How does an antibody grip a surface where aromatic rings and methionines lie among lysines and arginines? It must cover the greasy side chains without burying charges that lack a partner. That is the problem posed by this site, made of strands and loops, on the DNA recombination and repair protein RecO from Staphylococcaceae. All complexes here are models, and all binding outcomes are predictions drawn from them rather than measurements.

Target sequence: MRQKGIIIKAVDYGESDKIITILNEHGAKVPLMARRAKKVKTGLQAQTQLFVYGLFIYNKWRGMGTLNSVDVISQHYKLQMDLYVRQLCVSGS

Starting antibody Fv: VH: QVQLQQPGTDLVKPGASVKLSCKASGYTFTPLQMHWVKQRPGQGLEWIGNIDPDDGETNQNEKFKNKATLTVDKSSSTAYMHLSSLTSEDSAVYYCAIQEFKDEYWGQGTTLTVSS VL: DIVMTQSQKFMSTSVGDRVSVTCKASQNIDDGVAWYQQKPGQSPKALIYSASTRASGVPDRFTGSGSGTDFTLTISDVQSEDLTEYFCEQVDSSPYTFGGGTKLEIK

Computed backbone of the complex, before any changes:
């Protein structure tokens, strides 16, 4: 499965894993197990942080997926959206 | 090490309610969704719904929306399914299940018998 | 709701054979299929998820294939313990739904 989304939740699971939740293009929340996301060798530490926007590649299972990889589009999507919102508020208010 | 403990049987009368339990151990309870599945003899498996124990958010099969209510108690690591207005069609084995990475763990099931 | 159809309720086979259990979805579900084994008196056991990925500890003789609407669980070199019941489940969209099951029996 391949879906664009933004990470809106990330929690540690055990010593090395994370469970992330992405908000996809359809407005659905998709929880994903990110195996060994806290290990440098996986390359997932930066890719599984809050507000990473990208293409998420994962295996489906009932309600929760298992993350294979992330093709990052933006690592700081919330900051970019915050800057746009701040610019609109200053000019519009 | 992951264990989901369910009572083996429960016998109830038509029209009553029952609260089925699933006590979890051997894993971190709050990030993993708890699923409930019904199996009647010869009729296969039906997904009832799930609950996110972190915030109590549920997804339920519309077929069970007015039959089953899913809750959790974080302090005891226990999930509950409340079944109301019981009929003979509710007689079944009820499983709880979780997914942890490439593993799926199921309780042994509670056999619910609704009999006058 | 998405209907999952296992067209054969019973299949006869022998130890050492290759057998294929099929499942058809009523609409495109991409790779959103899981396969389960259930022995009498036991809970279901996951074998395959995402149509083709084996669950932990599942022997290599179990393989899953297919995408879209047509899915297959293949058991190569059938063992006596494999002569039991198999279910597919679509896990693409809620409500998640199961096939009716296929029982493998000795020929």
């Amino acid at each position: 499965m391949r879906q664009k989304g933004i990470i809106i939740k990330a929690v540690d699971y055990g010593e090395s894993d994370k469970i992330i939740t992405i908000l996809n293009e359809h407005g659905a929340k998709v929880p994903l197990m990110a195996r060994r996301a806290k290990k440098v060798k996986t390359g997932l530490q930066a890719q599984t942080q809050l507000f990473v926007y990208g293409l998420f590649i994962y295996n489906k299972w009932r309600g929760m997926g298992t993350l294979n990889s992330v093709d990052v589009i933006s690592q700081h999507y919330k900051l970019q959206m915050d800057l746009y919102v701040r610019q609109l508020c200053v000019s519009g208010s | 090490q992951v264990q989901l403990q369910q009572p083996g049987t429960d016998l109830v009368k038509p029209g009553a309610s029952v609260k089925l339990s699933c006590k979890a151990s051997g894993y971190t309870f709050t990030p993993l969704q708890m699923h409930w599945v019904k199996q009647r003899p010869g009729q296969g498996l039906e997904w009832i719904g799930n609950i996110d124990p972190d915030d109590g958010e549920t997804n339920q099969n519309e077929k069970f929306k007015n039959k089953a209510t899913l809750t959790v108690d974080k302090s005891s690591s226990t999930a509950y399914m409340h079944l109301s207005s019981l009929t003979s069609e509710d007689s079944a084995v009820y499983y709880c299940a979780i997914q942890e990475f490439k593993d799926e763990y199921w309780g042994q099931g509670t056999t619910l018998t609704v009999s006058s | 709701d998405i209907v999952m159809t296992q067209s054969q309720k019973f299949m006869s086979t022998s130890v050492g054979d290759r057998v294929s259990v099929t499942c058809k979805a009523s609409q495109n579900i991409d790779d959103g299929v899981a396969w389960y084994q259930q022995k009498p008196g036991q809970s279901p056991k996951a074998l395959i998820y995402s149509a083709s990925t084996r669950a932990s500890g599942v022997p290599d003789r179990f393989t899953g294939s297919g995408s879209g609407t047509d899915f297959t669980l293949t058991i190569s070199d059938v063992q006596s313990e494999d002569l039991t019941e198999y279910f597919c489940e679509q896990v693409d969209s809620s409500p998640y739904t199961f096939g009716g099951g296929t029982k493998l029996e000795i020929k």

Residues are numbered sequentially along each chain, not by an antibody convention. Binder residues are marked heavy-chain or light-chain, and residues they contact belong to RecO. Each variant is built on and compared with the best design so far, called the reference.

## Variant 1

What follows from heavy-chain Leu32→Trp/Glu104→Asp with light-chain Val91→Leu? The starting design has no reliable pose, so the old residues have no assignable contacts.

Predicted affinity falls, and the starting design remains the reference. The variant has no reliable pose either, leaving the cause unknown.

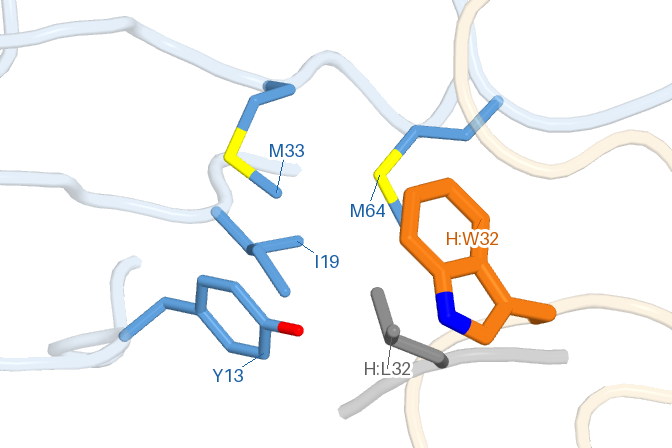
Heavy-chain Leu32→Trp near RecO Tyr13, Ile19, Met33 and Met64, with the old side chain gray, the new one orange and target residues blue. The close-ups each come from a single predicted structure, whose polar contacts are dashed; some don't hold up in repeat predictions, and the text doesn't count them.

## Variant 2

How does heavy-chain Asn50→Tyr with light-chain Ala55→Leu fare? Again, the old contacts are undefined.

This variant is superior by the score and becomes the reference. A credible pose emerges, with heavy-chain Tyr50 grazing Gly63 and light-chain Leu55 packing against Trp61. Added nonpolar surface may help seat the antibody, though neither substitution can be credited alone.

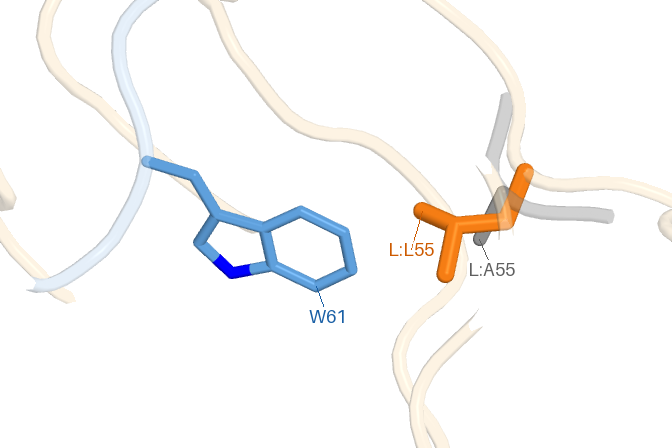
Light-chain Ala55→Leu beside RecO Trp61.

## Variant 3

What does heavy-chain Leu32→Phe do? This CDR-H1 leucine rests against Tyr13 and Met64.

Predicted affinity decreases, and the pose becomes uncertain. Phenylalanine is also hydrophobic, so shape is the likelier problem: a rigid ring may not fit where a branched side chain does.

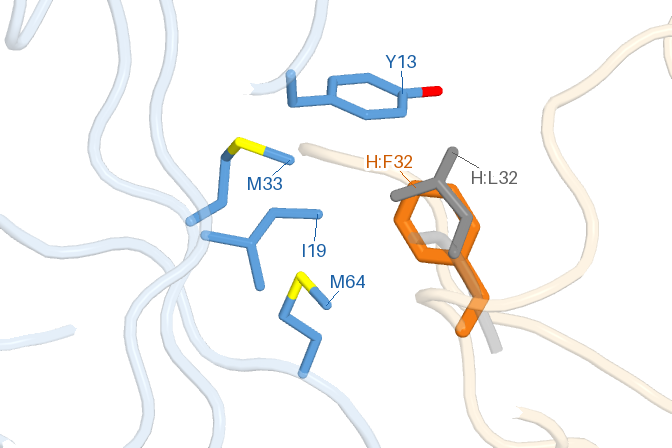
Heavy-chain Leu32→Phe among RecO Tyr13, Ile19, Met33 and Met64.

## Variant 4

What comes of heavy-chain Tyr27→Lys/His35→Tyr with light-chain Gly32→Thr? The tyrosine brushes Tyr13, the histidine packs against Arg62, and the glycine skims Lys60.

Predicted affinity falls sharply, with no dependable pose. Crowding near Arg62 or Lys60 is plausible, as is an unwelcome positive charge, but these causes cannot be separated.

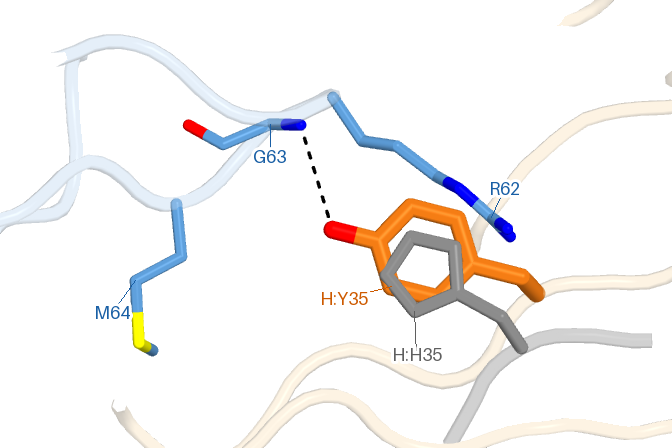
Heavy-chain His35→Tyr near RecO Arg62, Gly63 and Met64.

## Variant 5

And if heavy-chain His35→Tyr is paired with light-chain Asp30→Glu? The histidine lies against Arg62, while the aspartate makes only glancing contact with Met1.

The variant is inferior by the score and has no convincing pose. Both variants with heavy-chain Tyr35 lose ground, suggesting limited room beside Arg62, although that substitution is never tested alone.

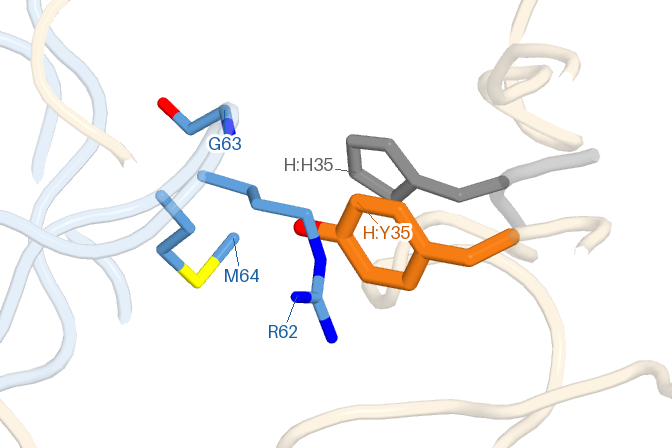
Heavy-chain His35→Tyr with RecO Arg62, Gly63 and Met64.

## Variant 6

What is the effect of heavy-chain Gln99→Arg? This CDR-H3 glutamine packs against Trp61 and hydrogen-bonds to the Met64 backbone.

Predicted affinity is about unchanged, so the reference stands. Arginine keeps both contacts, reaches Met33 and adds a hydrogen bond to Thr66. The cost of burying its charge may cancel those gains.

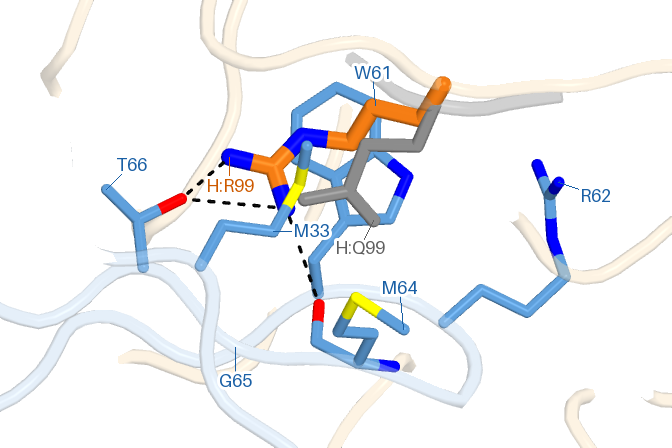
Heavy-chain Gln99→Arg near RecO Met33, Trp61, Arg62, Met64 and Thr66.

## Variant 7

How does heavy-chain Tyr27→Ile/Glu100→Tyr with light-chain Leu55→Ser compare? The tyrosine grazes Tyr13, the glutamate packs against and hydrogen-bonds to Tyr13, and the leucine leans on Trp61.

Predicted affinity holds roughly level, and nothing is carried forward. Heavy-chain Ile27 still grazes Tyr13, while heavy-chain Tyr100 packs on Tyr13 and Met33 and hydrogen-bonds to Asp17. Heavy-chain Thr28 gains a backbone hydrogen bond to Tyr13.

However, light-chain Ser55 hardly reaches Trp61, heavy-chain Gln33 loses its bond to the Gly63 backbone, and heavy-chain Phe101 leaves Met33. Gains and losses appear to balance.

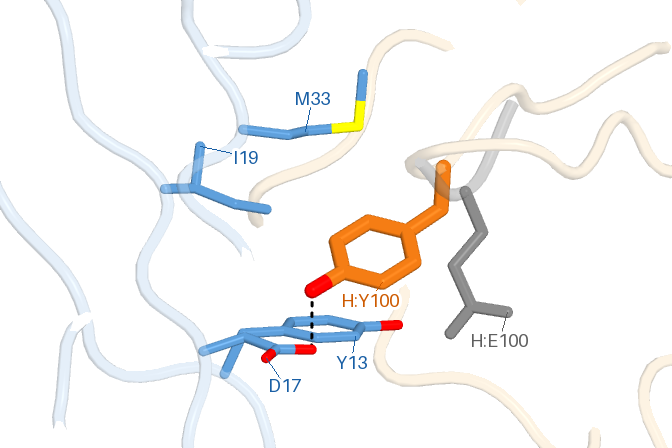
Heavy-chain Glu100→Tyr among RecO Tyr13, Asp17, Ile19 and Met33.

## Variant 8

What happens with heavy-chain Glu100→Trp and light-chain Tyr96→Ala? The glutamate engages Tyr13, while the CDR-L3 tyrosine covers Arg62 and Gly63 and hydrogen-bonds to the Gly63 backbone.

Predicted affinity decreases, and no clear pose remains. Alanine can supply neither the ring nor the hydroxyl, which is a likely cost, though tryptophan's bulk may contribute.

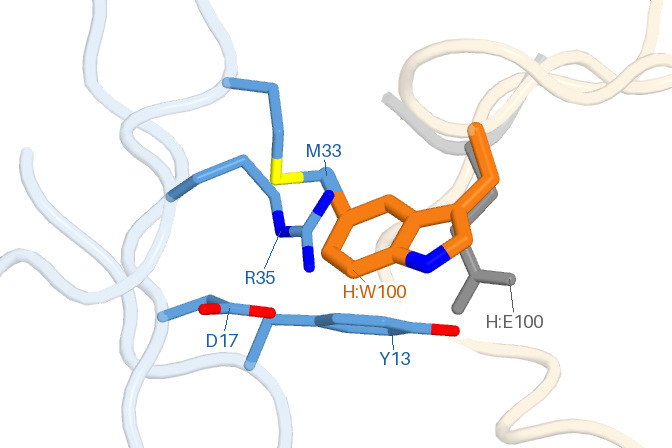
Heavy-chain Glu100→Trp near RecO Tyr13, Asp17, Met33 and Arg35.

## Variant 9

What results from light-chain Ser50→Phe/Asp92→Gly? The serine sits against Asn59, and the aspartate forms a salt bridge with Lys60.

The variant is far inferior by the score, and its pose is unresolved. Glycine cannot pair with the lysine, and phenylalanine may crowd Asn59; either could be responsible.

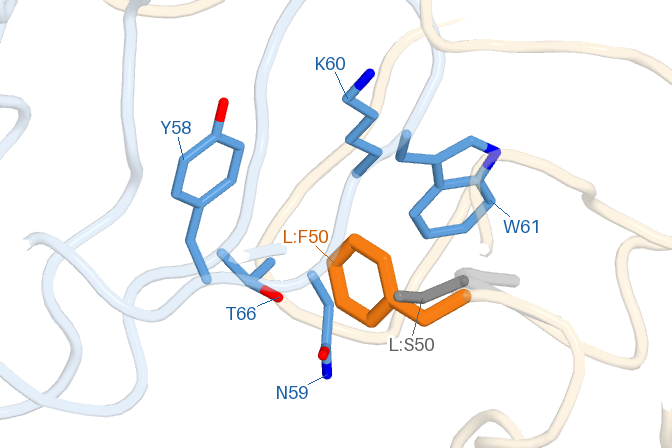
Light-chain Ser50→Phe, overlaid on the reference pose, near RecO Asn59, Lys60 and Trp61.

## Variant 10

What does light-chain Tyr49→Ile change? This framework tyrosine packs against Trp61.

Predicted affinity barely moves, and the reference is kept. Isoleucine also packs against Trp61, although heavy-chain Gln33 loses its hydrogen bond to the Gly63 backbone. In this background, a nonaromatic hydrophobic side chain seems sufficient.

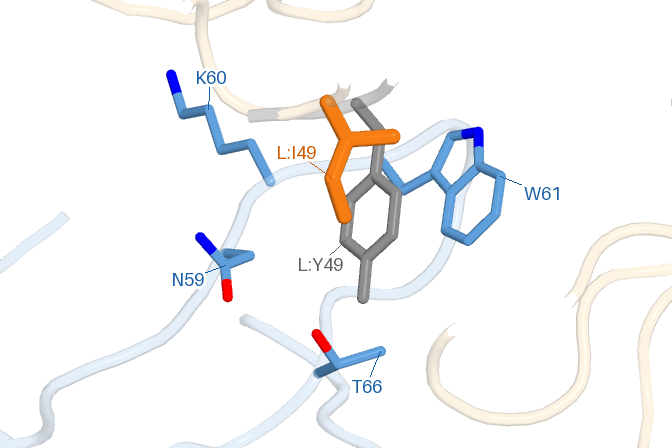
Light-chain Tyr49→Ile near RecO Asn59, Lys60, Trp61 and Thr66.

## Variant 11

How does heavy-chain Glu104→Gln with light-chain Thr53→Gly/Asp92→Glu perform? The glutamate packs on Trp61 and forms a salt bridge with Arg62, the threonine brushes Asn59, and the aspartate pairs with Lys60.

Predicted affinity rises, making this the reference. Heavy-chain Gln104 keeps the Trp61 contact without the salt bridge, and light-chain Gly53 has no steady contact. Light-chain Glu92 retains the Lys60 salt bridge and adds a hydrogen bond from its own backbone.

Elsewhere, heavy-chain His35 gains packing on Trp61 and a hydrogen bond to Arg62, and heavy-chain Phe101 reaches Ala34. Light-chain Tyr36 loses its bond to Arg62, while light-chain Tyr49 and Leu55 leave Trp61. The benefit may come from this overall reseating.

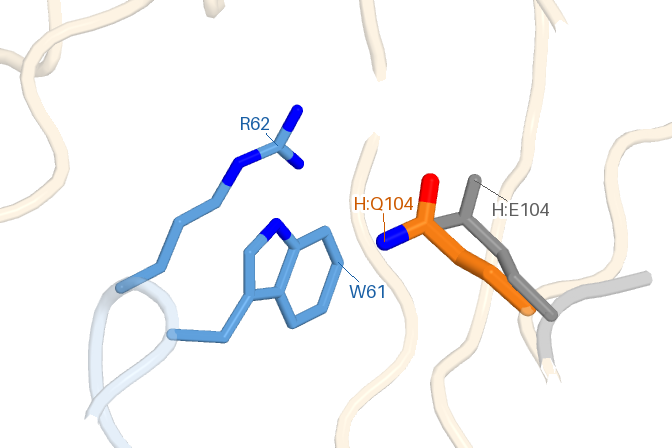
Heavy-chain Glu104→Gln beside RecO Trp61 and Arg62.

## Variant 12

What follows from heavy-chain Gln33→Asp/Gln99→His with light-chain Ala34→Trp? The first glutamine hydrogen-bonds to the Gly63 backbone and packs on Met64. The second packs on Trp61, which the alanine just reaches.

Predicted affinity decreases steeply, leaving no trustworthy pose. Aspartate may be too short to replace the glutamine, and the added rings could crowd Trp61.

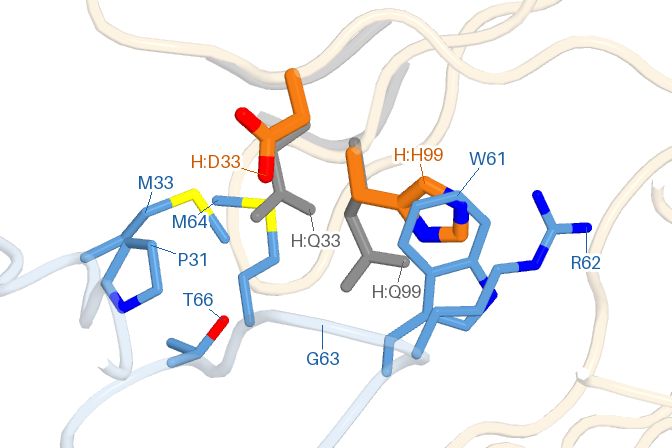
Heavy-chain Gln33→Asp/Gln99→His, overlaid on the reference pose, near RecO Met33, Trp61, Gly63 and Met64.

## Variant 13

What comes of heavy-chain Tyr27→Ser with light-chain Tyr49→Phe? The first tyrosine skims Tyr13, and the second now lies against Asn59.

The score is much the same, so neither substitution is kept. Heavy-chain Ser27 still skims Tyr13, and light-chain Phe49 packs on Asn59 and Trp61. The lost ring and hydroxyl apparently contribute little in this pose.

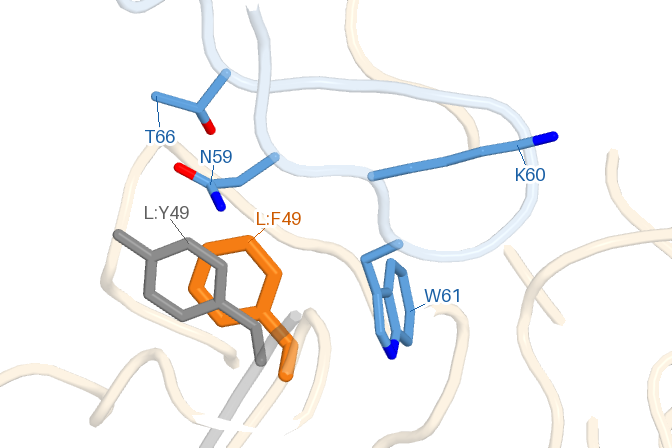
Light-chain Tyr49→Phe with RecO Asn59, Lys60, Trp61 and Thr66.

## Variant 14

How does heavy-chain Tyr27→Trp/Pro31→Ser fare? The tyrosine lightly contacts Tyr13, while the proline packs against Tyr13 and Ile19.

Predicted affinity falls a long way, and the pose is no longer well defined. Serine sacrifices proline's nonpolar ring and backbone rigidity. That is the likelier cause, since variants with isoleucine or serine at heavy-chain position 27 hold level, but tryptophan's size could also matter.

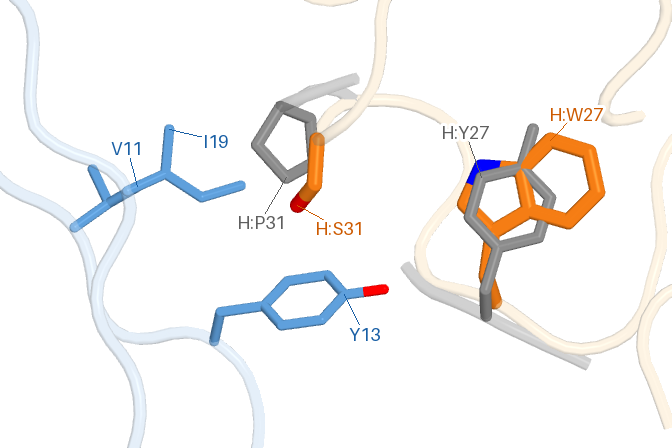
Heavy-chain Tyr27→Trp/Pro31→Ser near RecO Val11, Tyr13 and Ile19.

## Variant 15

What does light-chain Gly53→Thr do? This restores the original CDR-L2 residue where glycine makes no lasting contact.

Predicted affinity increases greatly, and this variant becomes the reference. The threonine hydrogen-bonds to Asn59, while light-chain Tyr49 packs on Trp61 and Thr66 and hydrogen-bonds to Thr66. Threonine probably both supplies a polar partner and steadies the loop. The result suggests that variant 11 advances despite its glycine.

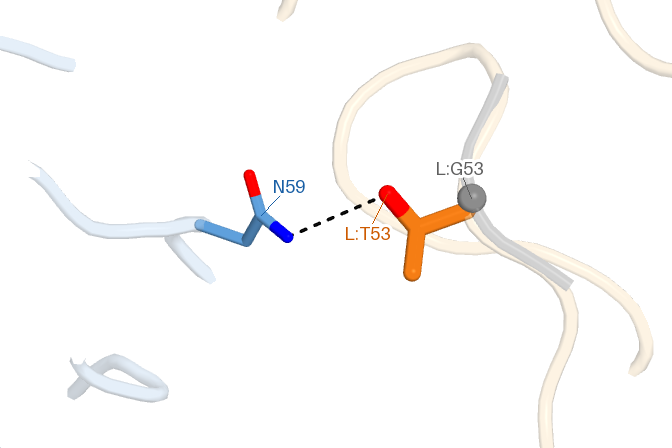
Light-chain Gly53→Thr beside RecO Asn59.

## Variant 16

What is the effect of heavy-chain Thr28→Trp/Phe101→Asn/Gln104→Ile? The threonine packs on Tyr13 and the glutamine on Trp61. The phenylalanine spans Tyr13, Asp17, Met33, Ala34 and Arg35.

By the score, the variant is markedly inferior. Heavy-chain Trp28 packs on Tyr13 and Gly14 and makes a backbone hydrogen bond to Tyr13, while heavy-chain Ile104 stays on Trp61. Heavy-chain Asn101 keeps only Arg35, adding a backbone hydrogen bond to Thr66.

Other contacts shift too: light-chain Ser50 and Tyr96 gain bonds to the target backbone, but light-chain Tyr49 loses its bond to Thr66. The new hydrogen bonds probably cannot repay the loss of phenylalanine's broad packing.

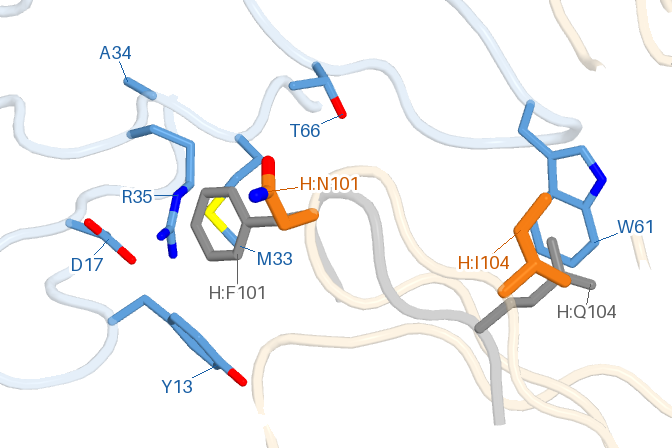
Heavy-chain Phe101→Asn/Gln104→Ile near RecO Tyr13, Asp17, Met33, Ala34, Arg35, Trp61 and Thr66.

## Variant 17

What happens with light-chain Ser50→Arg/Val91→Leu/Glu92→Thr? The serine rests on Asn59, and the glutamate's backbone hydrogen-bonds to Lys60. The valine packs on Trp61 and Arg62, with a backbone-to-backbone hydrogen bond to the latter.

Predicted affinity falls heavily, and the model gives no firm pose. Adding a positive charge and removing a negative one near Lys60 is probably unfavorable, and leucine may disturb the close backbone pairing.

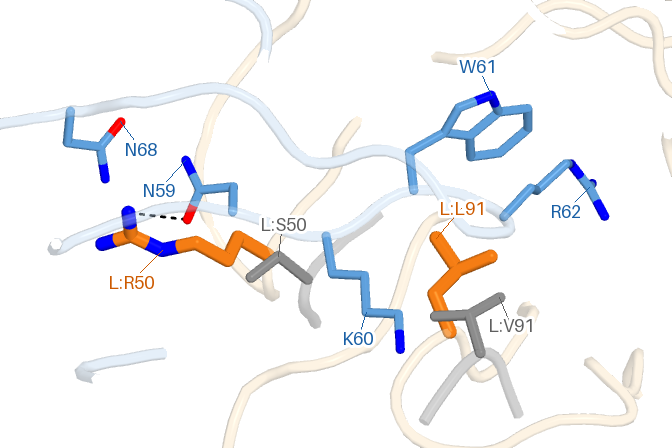
Light-chain Ser50→Arg/Val91→Leu near RecO Asn59, Lys60, Trp61 and Arg62.

## Variant 18

How does heavy-chain Gln99→Arg fare on the present reference? Here the glutamine packs against Trp61.

Predicted affinity decreases sharply and the pose becomes unreliable, although the same substitution is neutral in variant 6. The backgrounds differ only by heavy-chain Glu104→Gln and light-chain Asp92→Glu. The heavy-chain glutamate may have offset arginine's charge, or the reseated interface may leave less room.

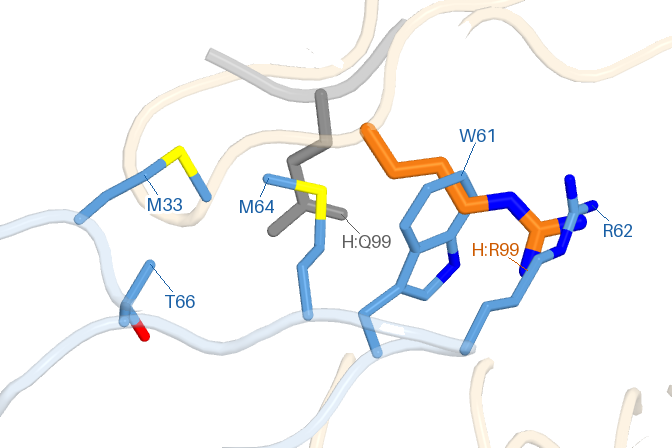
Heavy-chain Gln99→Arg, overlaid on the reference pose, near RecO Met33, Trp61, Arg62, Met64 and Thr66.

## What the predictions favor

Variant 15 is the best design, far superior to the start by the score and with a confidently modeled interface. It carries heavy-chain Asn50→Tyr/Glu104→Gln and light-chain Ala55→Leu/Asp92→Glu, although that leucine no longer packs on the target.

Final sequence: VH: QVQLQQPGTDLVKPGASVKLSCKASGYTFTPLQMHWVKQRPGQGLEWIGYIDPDDGETNQNEKFKNKATLTVDKSSSTAYMHLSSLTSEDSAVYYCAIQEFKDQYWGQGTTLTVSS VL: DIVMTQSQKFMSTSVGDRVSVTCKASQNIDDGVAWYQQKPGQSPKALIYSASTRLSGVPDRFTGSGSGTDFTLTISDVQSEDLTEYFCEQVESSPYTFGGGTKLEIK

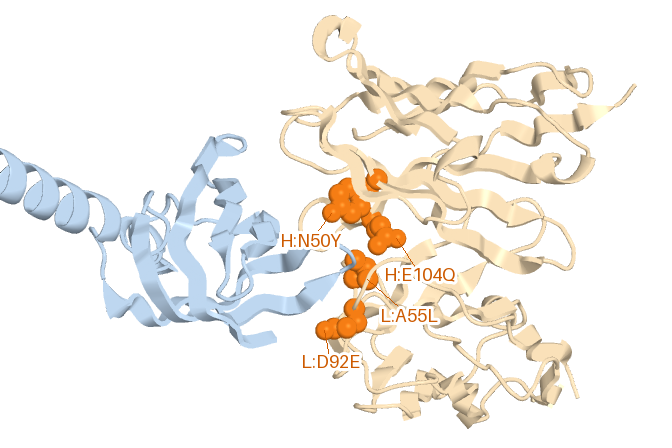
The final complex, with RecO pale blue, the antibody pale orange and side chains that differ from the start as orange spheres.

Around RecO Tyr13, Ile19 and Met33, the predictions favor well-fitted nonpolar side chains: heavy-chain Pro31, Leu32 and the aromatic Phe101. Heavy-chain Glu100 adds a hydrogen bond to Tyr13.

The stretch from RecO Asn59 to Thr66 favors close packing with precise polar partners. Light-chain Thr53, the clearest single gain, bonds to Asn59, and light-chain Tyr49 to Thr66. Trp61 meets neutral side chains, including heavy-chain Gln99 and Gln104 and light-chain Tyr36 and Val91. Heavy-chain His35 hydrogen-bonds to Arg62, while heavy-chain Gln33 and light-chain Tyr96 bond to the Gly63 backbone. Acidic side chains suit the basic residues, with light-chain Glu89 pairing with Arg62, heavy-chain Asp54 with Lys9, and light-chain Glu92 lying by Lys60.

The predictions argue against aromatic rings at heavy-chain position 32 and, less certainly, against extra bulk at heavy-chain 35 or light-chain 50 and 91. They also discourage added positive charge near RecO Lys60 and Arg62, and trading broad packing for scattered hydrogen bonds.